# Nanobody recognition of the type IV pilus assembly protein PilZ

Target, gammaproteobacterial PilZ: MSNAGSGGFLNHKFQDGASLYAAYMPFLKDGGVFIATHRQFNMGDEVFLALSFLDDPQKFGVTGKVVWLTPRGAQTGKPAGAGFQFVEDEQNVKQHIEQLLTGTLSSARPTHTL

Starting nanobody, numbered sequentially along the chain: QVQLQESGGGLVQAGGSLRLSCAASGRTDSIDYMGWFRQAPGKEREFVAAIEWSDGTANYADSVKGRFTISRDNAKNTVYLQMNSLKPEDTAVYYCAAFEVGSFSQDDGYWGQGTQVTVSS

Here is the predicted structure of the unmutated complex.
Amino acid sequence: MSNAGSGGFLNHKFQDGASLYAAYMPFLKDGGVFIATHRQFNMGDEVFLALSFLDDPQKFGVTGKVVWLTPRGAQTGKPAGAGFQFVEDEQNVKQHIEQLLTGTLSSARPTHTL
Amino acid sequence: QVQLQESGGGLVQAGGSLRLSCAASGRTDSIDYMGWFRQAPGKEREFVAAIEWSDGTANYADSVKGRFTISRDNAKNTVYLQMNSLKPEDTAVYYCAAFEVGSFSQDDGYWGQGTQVTVSS
């Protein structure tokens, strides 16, 4: 069985606003994102996240700490994966996400974590 | 397409220092980040440090902040990890990695073969 920690690294593209809204975790201090994945993590793991968003050619790197786990087969209908709280957000990924989601953050629409 | 060669590992006493190097070759013009990861016996590989290739912005895991410094030399396509105040818990195989942001695969990256760092008490 391969090691699910794959070197503490995830590369992820959020393809559209709906998927980004579903992934964003604004309730965390400094923000965070849920990333759907079959890779396995432990709570508290620090992972380097390489992120890109929508049609924006800008590329971002941020350290994420695992604060949420949704295991495969969970009965909530939520995708398997992990939620990462941003730790060292030198490139202002939180602000970038919030700008992309302007107008949708107050929605009652379900997310991957709520 | 990108080859990474680590060097500088070895045996050192606690409190000592080591400097790791990683030279990149091949098609390196698409690399956005380079970094260091480590794997101790019986543990999963964990993030240590990464540096943005174009502007030198660095990220560190909490366990190494203030002790380790990542830097780069663009002319040599080389990234360094200066490790100071080493502790026995820093013992691990250290892997160099290079990443292109925005790929289609979550596992996309180039990895070296690793270099052993052993810190004796």

All structures and binding effects here are computed predictions, not laboratory measurements.

## 1. S103→G + S105→T

Both CDR3 serines only graze target N11. Our model suggests that the mutations enhance recognition, and they are carried forward. Neither new residue makes a steady contact, but binder Q106 now packs against target N11, so the benefit may come indirectly from loop shape.

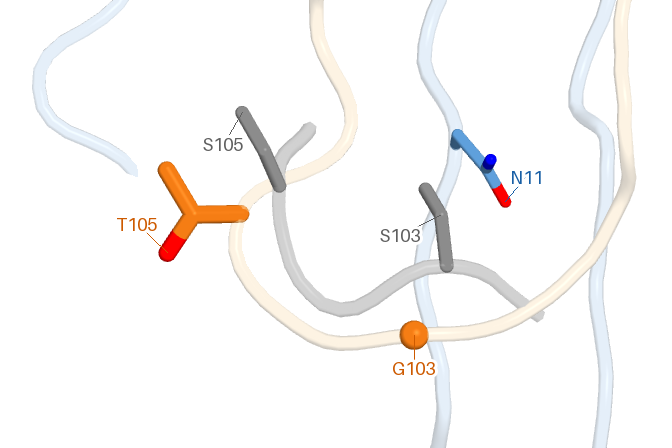
S103→G + S105→T beside target N11, with old side chains gray, new ones orange and target residues blue. Each close-up shows one of several predicted models, with close polar atoms joined by dashes; the description keeps to bonds found in a majority of the models.

## 2. F99→I + T105→S + G109→A

In CDR3, F99 rests on target F9, while T105 and G109 have no steady partner. Applied together, the mutations yield a far looser predicted binder and are dropped. No reliable pose emerges, leaving the cause open.

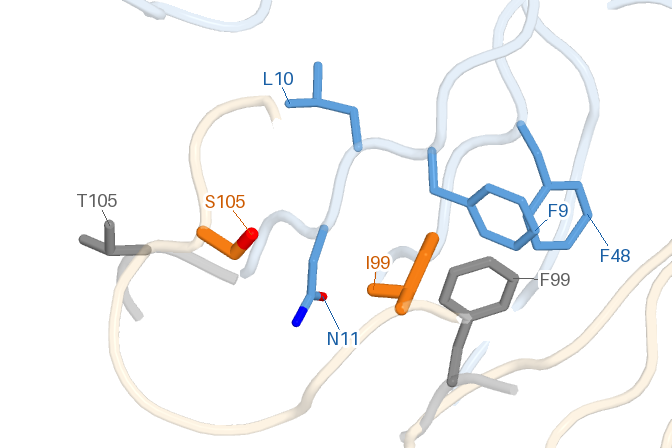
F99→I + T105→S near target F9, L10, N11 and F48.

## 3. A58→Y + F104→H + D108→V

A58 in CDR2 brushes target E88 and E90. In CDR3, D108 brushes target F9 and F104 has no lasting contact. The predicted effect on binding is strongly negative. The model cannot place this variant confidently, and such sparse contacts do not explain why.

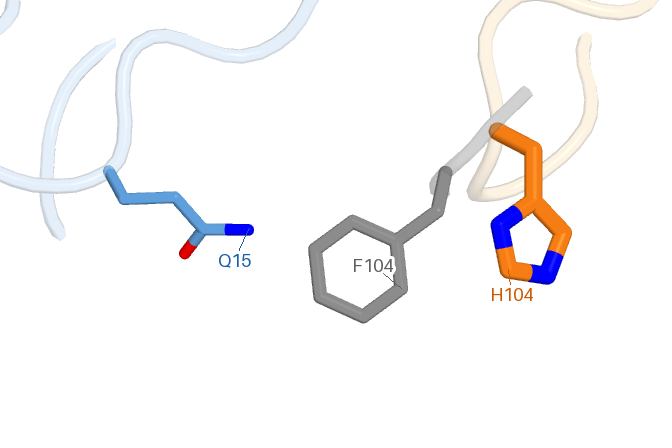
F104→H near target Q15.

## 4. V101→T + G103→Y + F104→H

V101 packs against target A50, L51 and K59; the other two CDR3 residues hold no steady contact. Modelled engagement is far below that of the best design so far, with no dependable pose. A hydroxyl may suit the largely nonpolar patch poorly, or tyrosine may constrain the loop.

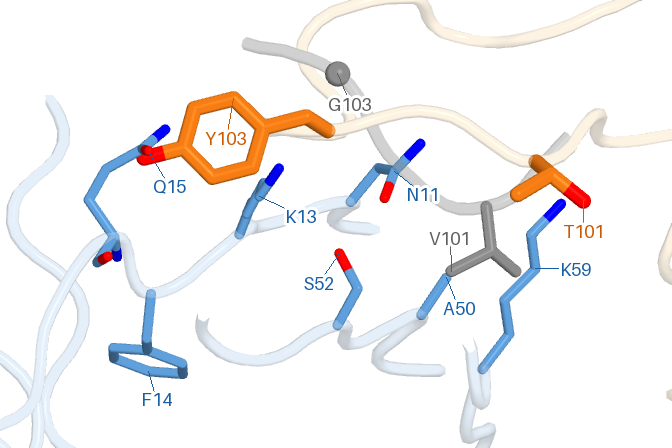
V101→T + G103→Y laid onto the earlier pose, near target N11, K13, A50, S52 and K59.

## 5. A50→L + G102→K + Q106→H

Binder A50 in CDR2 touches target F48, while G102 and Q106 hydrogen-bond to target N11 through their backbones. With these mutations in place, predicted binding falls sharply and the pose is uncertain. Larger side chains may crowd these close approaches.

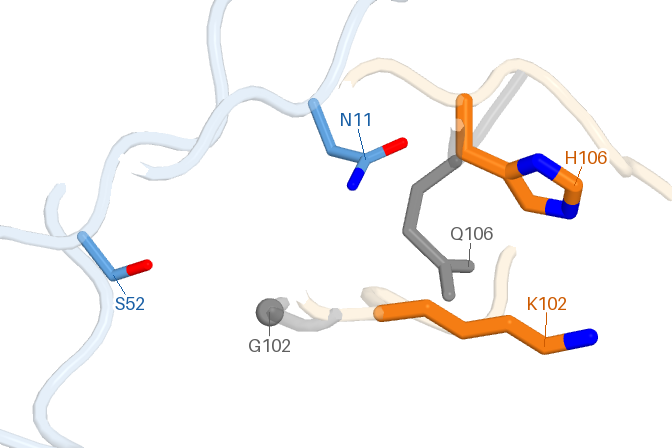
Q106→H + G102→K near target N11 and S52.

## 6. F99→I + G109→A

F99 lies against target F9, and G109 has no steady partner. This variant is predicted to greatly underperform the best design so far, again without a reliable pose. The loss in step 2 therefore does not require T105→S, although the remaining two mutations are not separated.

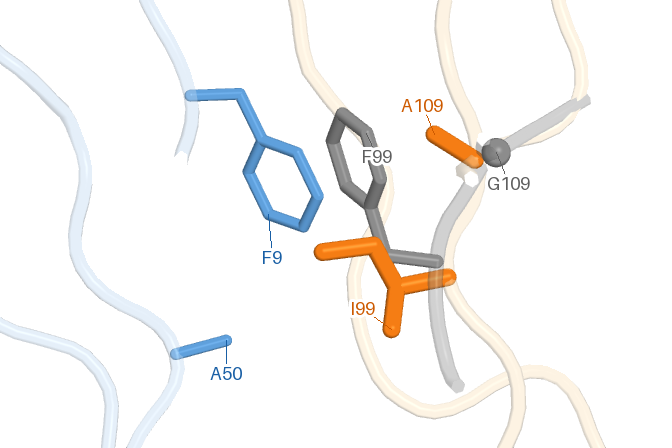
F99→I + G109→A laid onto the earlier pose, near target F9 and A50.

## 7. D32→F + N59→R + G102→R

D32 in CDR1 forms a salt bridge with target K59, binder N59 in CDR2 packs on target F48, and G102 bonds to target N11. Our model suggests that the mutations severely hinder recognition, and it settles on no pose. Losing the charge pair while adding two bulky cations is a plausible cause.

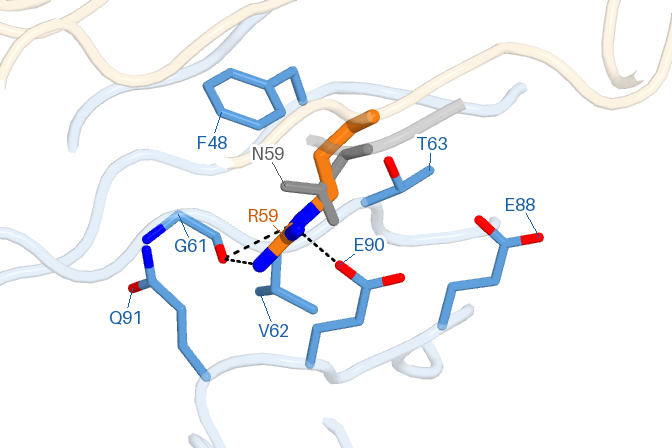
N59→R among target F48, T63, E88 and E90.

## 8. Y33→V + N59→F + G102→N

Y33 in CDR1 packs on target F48, F60 and G61, hydrogen-bonding to Q91 and the G61 backbone. Binder N59 touches target F48, and G102 bonds to target N11. The mutations yield a much looser predicted binder, docked differently. The valine meets target F9, the phenylalanine spreads over target F9, F48, A50, K59 and G61, and N102 has no steady contact. The new packing apparently cannot replace the old anchors.

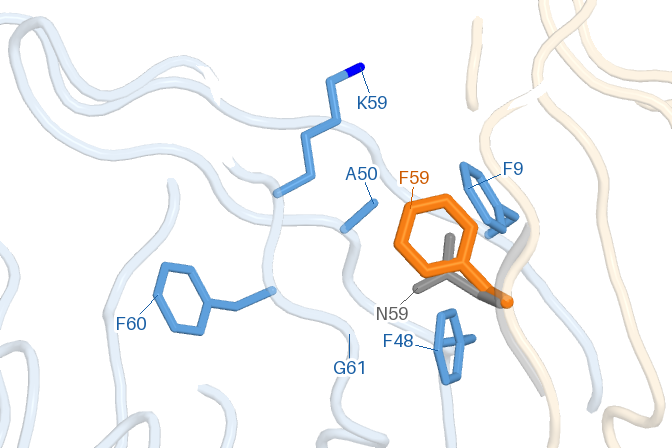
N59→F near target F9, F48, A50 and G61, with the old binder laid onto the new pose.

## 9. D32→G + Y33→F + E52→R

D32 pairs with target K59, Y33 packs and hydrogen-bonds around target G61, and E52 in CDR2 skims target Q91. The computed effect on binding is strongly negative, with no trustworthy pose. A salt bridge, a hydroxyl and the charge at position 52 all change at once, so none can be singled out.

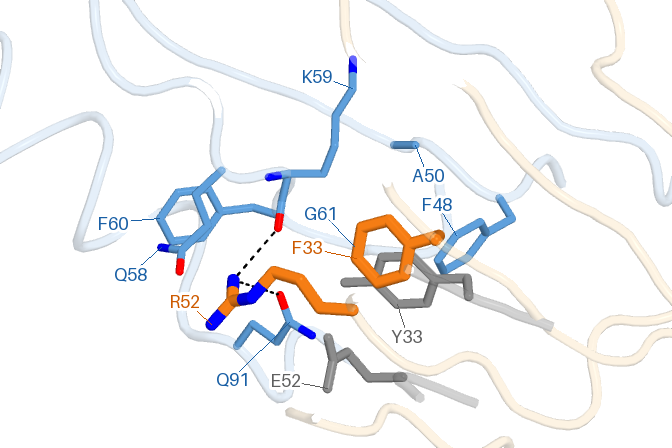
Y33→F + E52→R near target F48, K59, G61 and Q91.

## 10. F99→L + V101→I

F99 contacts target F9, and V101 contacts target A50, L51 and K59. Predicted engagement is reduced relative to the best design so far. L99 reaches target F9 and N11, but I101 loses steady contact, and the shifted pose draws Y33 off target F60 and G61. Even conservative changes here seem able to displace CDR1.

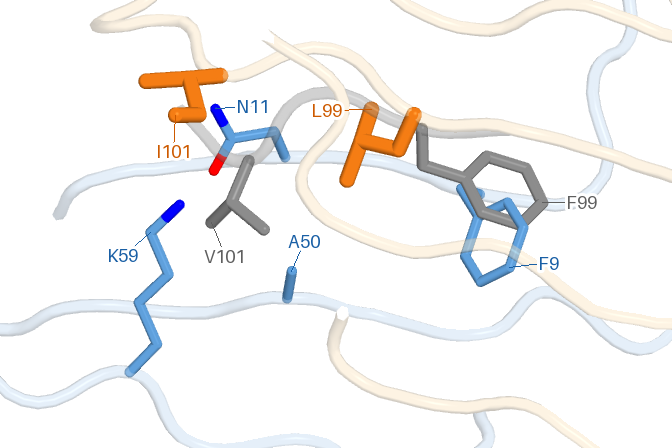
V101→I + F99→L near target F9, N11, A50 and K59, with the old binder laid onto the new pose.

## 11. G102→K + D107→P

G102 makes its backbone bond to target N11, while D107 lightly touches target R39. With these mutations in place, modelled binding falls steeply and no clear pose remains. Every replacement of G102 so far accompanies a large loss, hinting that the loop needs glycine there, though none is tested alone.

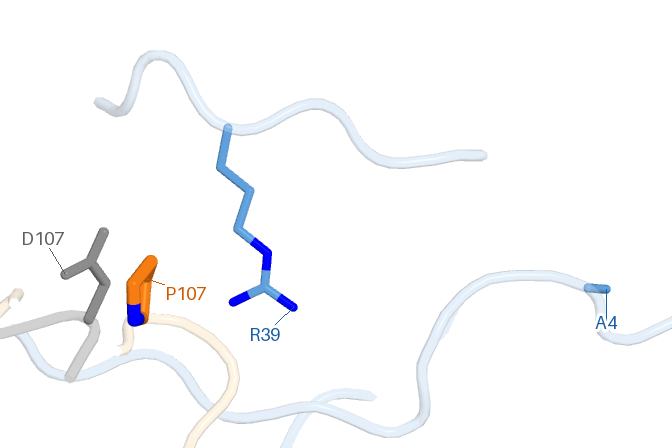
D107→P near target A4 and R39.

## 12. E52→A + F99→I + T105→S

E52 skims target Q91, F99 rests on target F9, and T105 has no steady partner. This variant is predicted to far outperform the best design so far, and all three mutations are carried forward. In a shifted pose, I99 packs on target F9 and K59, the S105 backbone bonds to target N11, and Y33 gains target F9 and K59. A52 still barely meets target Q91.

Step 2 shares two of these mutations, so context matters. G109→A may be harmful there, or E52→A may help here, perhaps by removing an acid near target E90.

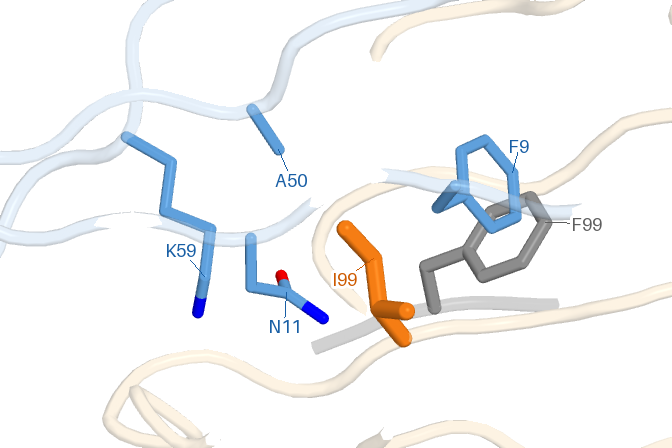
F99→I near target F9, N11, A50 and K59.

## 13. A50→L + A58→M + I99→F

Binder A50 touches target F48, A58 brushes target E88 and E90, and I99 spans target F9 and K59. Our model suggests that the mutations greatly hinder recognition, leaving the pose unresolved. As in step 5, leucine may be too large beside target F48, though all three side chains grow.

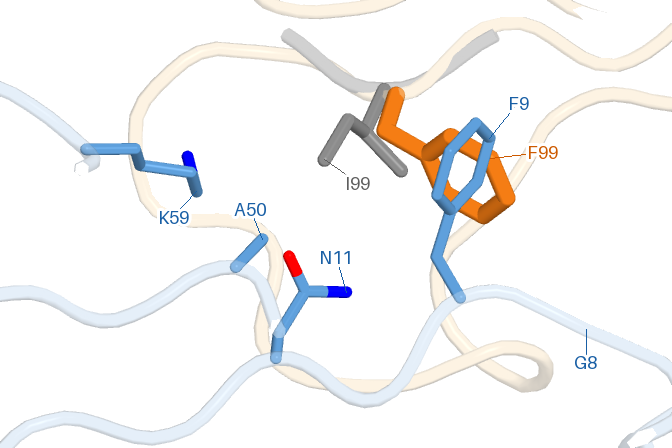
I99→F laid onto the earlier pose, near target G8, F9, N11 and K59.

## 14. Y33→I + N59→R + Q106→S

Y33 hydrogen-bonds to target K59, G61 and Q91, binder N59 to target T63 and E88, and Q106 to target N11, H12, A36, T37 and R39. The mutations yield a far looser predicted binder with no credible pose. Disturbing one polar network in each CDR probably removes too much at once.

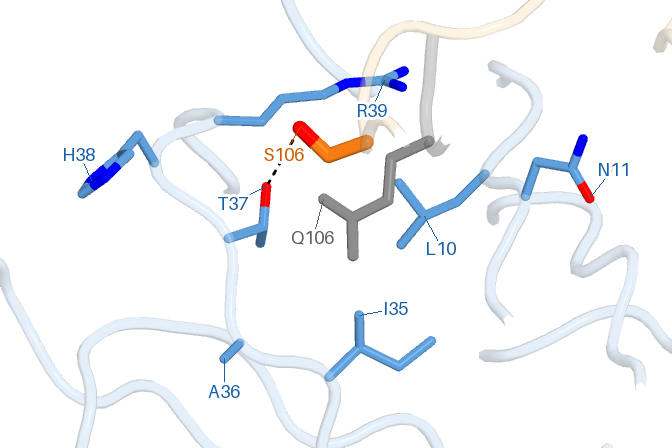
Q106→S near target N11, A36, T37 and R39.

## 15. N59→D + V101→P + D108→E

Binder N59 bonds to target T63 and the E88 backbone, V101 grazes target K59, and the D108 backbone bonds to target N11. The predicted effect on binding is negative. D59 keeps target F48 and T63 but loses E88, P101 touches target P57, and E108 loses the N11 bond. Aspartate lacks asparagine's donor group and may be repelled by target E88.

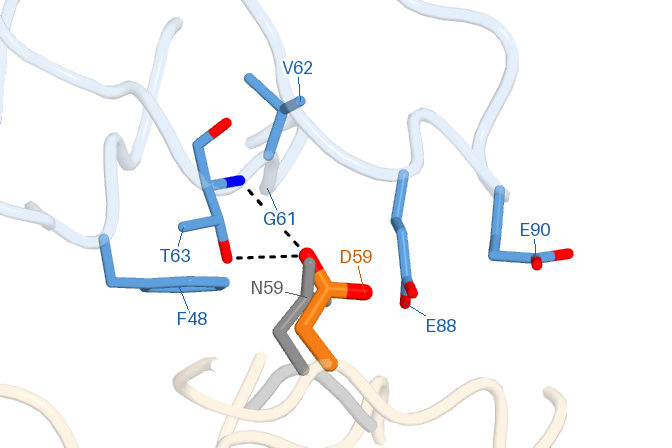
N59→D among target F48, T63, E88 and E90.

## 16. Y33→F + A58→P + F104→L

Y33 combines ring packing with hydrogen bonds, A58 brushes target E88 and E90, and F104 packs on target K13 and S52. Modelled engagement is comparable to that of the best design so far, which is retained. F33 loses the hydrogen bonds but still covers target F48, K59 and G61; P58 barely touches the target and L104 lets go. Binder D55 gains a bond to target Q91, perhaps compensating. The ring at 33 seems more important than its hydroxyl.

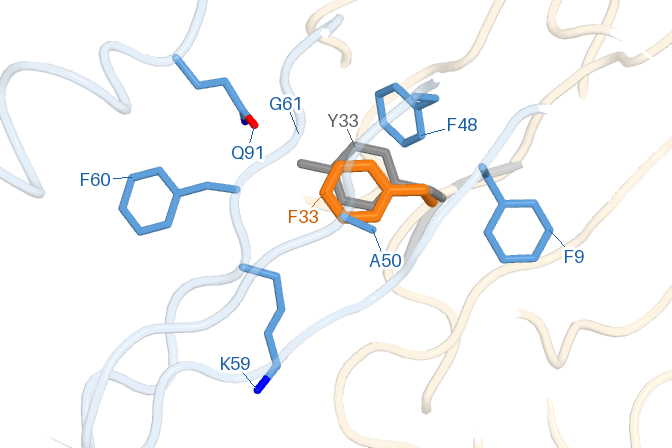
Y33→F near target F48, K59, G61 and Q91.

## 17. G103→K + S105→G + D107→E

The G103 and S105 backbones bond to target K59 and N11 respectively, and D107 forms a salt bridge with target R39. With these mutations in place, predicted binding falls sharply. All three interactions vanish, the pose shifts, and Y33 loses its packing on target K59 and G61. Keeping the negative charge at 107 does not keep the bridge, suggesting that loop geometry matters too.

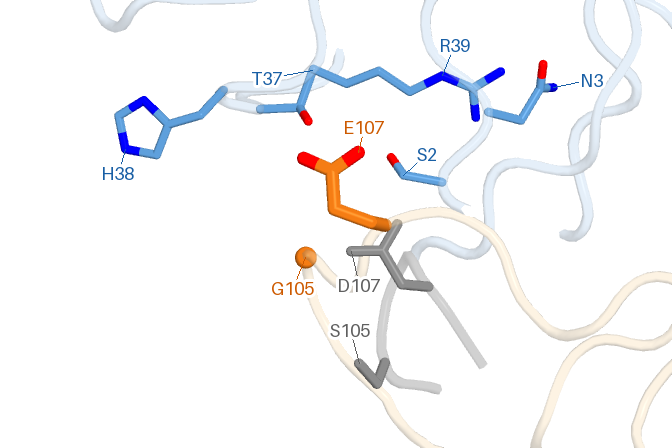
D107→E + S105→G near target N3, T37 and R39.

## 18. T57→S + I99→F

T57 in CDR2 packs on target E90 and Q91, and I99 on target F9 and K59. This variant is predicted to underperform the best design so far. S57 keeps only target Q91, F99 keeps only target F9, and Y33 loses its packing on target F9 and K59. Isoleucine may seat CDR1 better, but the lost threonine methyl could also matter.

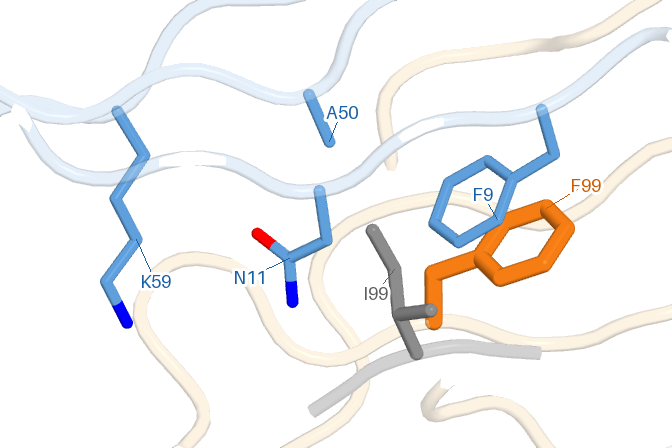
I99→F near target F9, N11, A50 and K59.

## What PilZ asks of a binder

The best design overall comes from step 12. It carries E52→A + F99→I + S103→G and is predicted to bind far better than the starting nanobody.

Final sequence: QVQLQESGGGLVQAGGSLRLSCAASGRTDSIDYMGWFRQAPGKEREFVAAIAWSDGTANYADSVKGRFTISRDNAKNTVYLQMNSLKPEDTAVYYCAAIEVGGFSQDDGYWGQGTQVTVSS

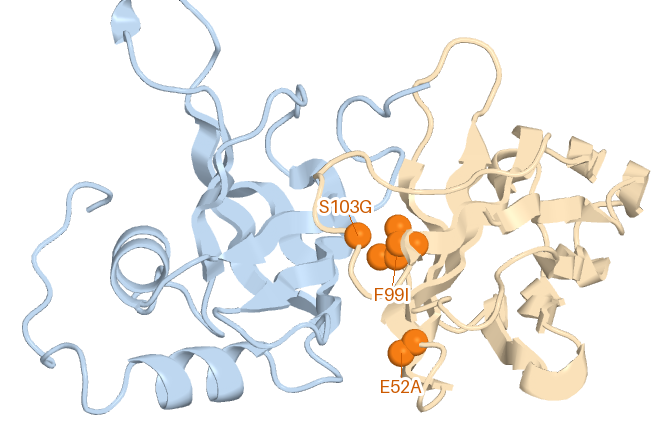
The whole final complex, with the target pale blue, the binder pale orange and side chains that differ from the start as orange spheres.

Since mutations always come in groups, preferences at single positions are inferences. The predictions favor nonpolar cover for target F9 and F48, provided by an aromatic ring at binder 33, isoleucine at 99, a small residue at 50, and framework F37 and F47. Around that core they favor well-placed polar partners: binder N59 for target T63 and E88, Q106 for target N11, H12, A36 and T37, and D107 for target R39.

They also favor a CDR3 whose backbone can reach target N11 and K59, with glycine at 102 and 103 and serine at 105, alongside alanine at 52 in CDR2. They disfavor replacing the CDR3 glycines, including G109, putting aliphatic residues at 33, and adding bulk at 50 or charge at 59.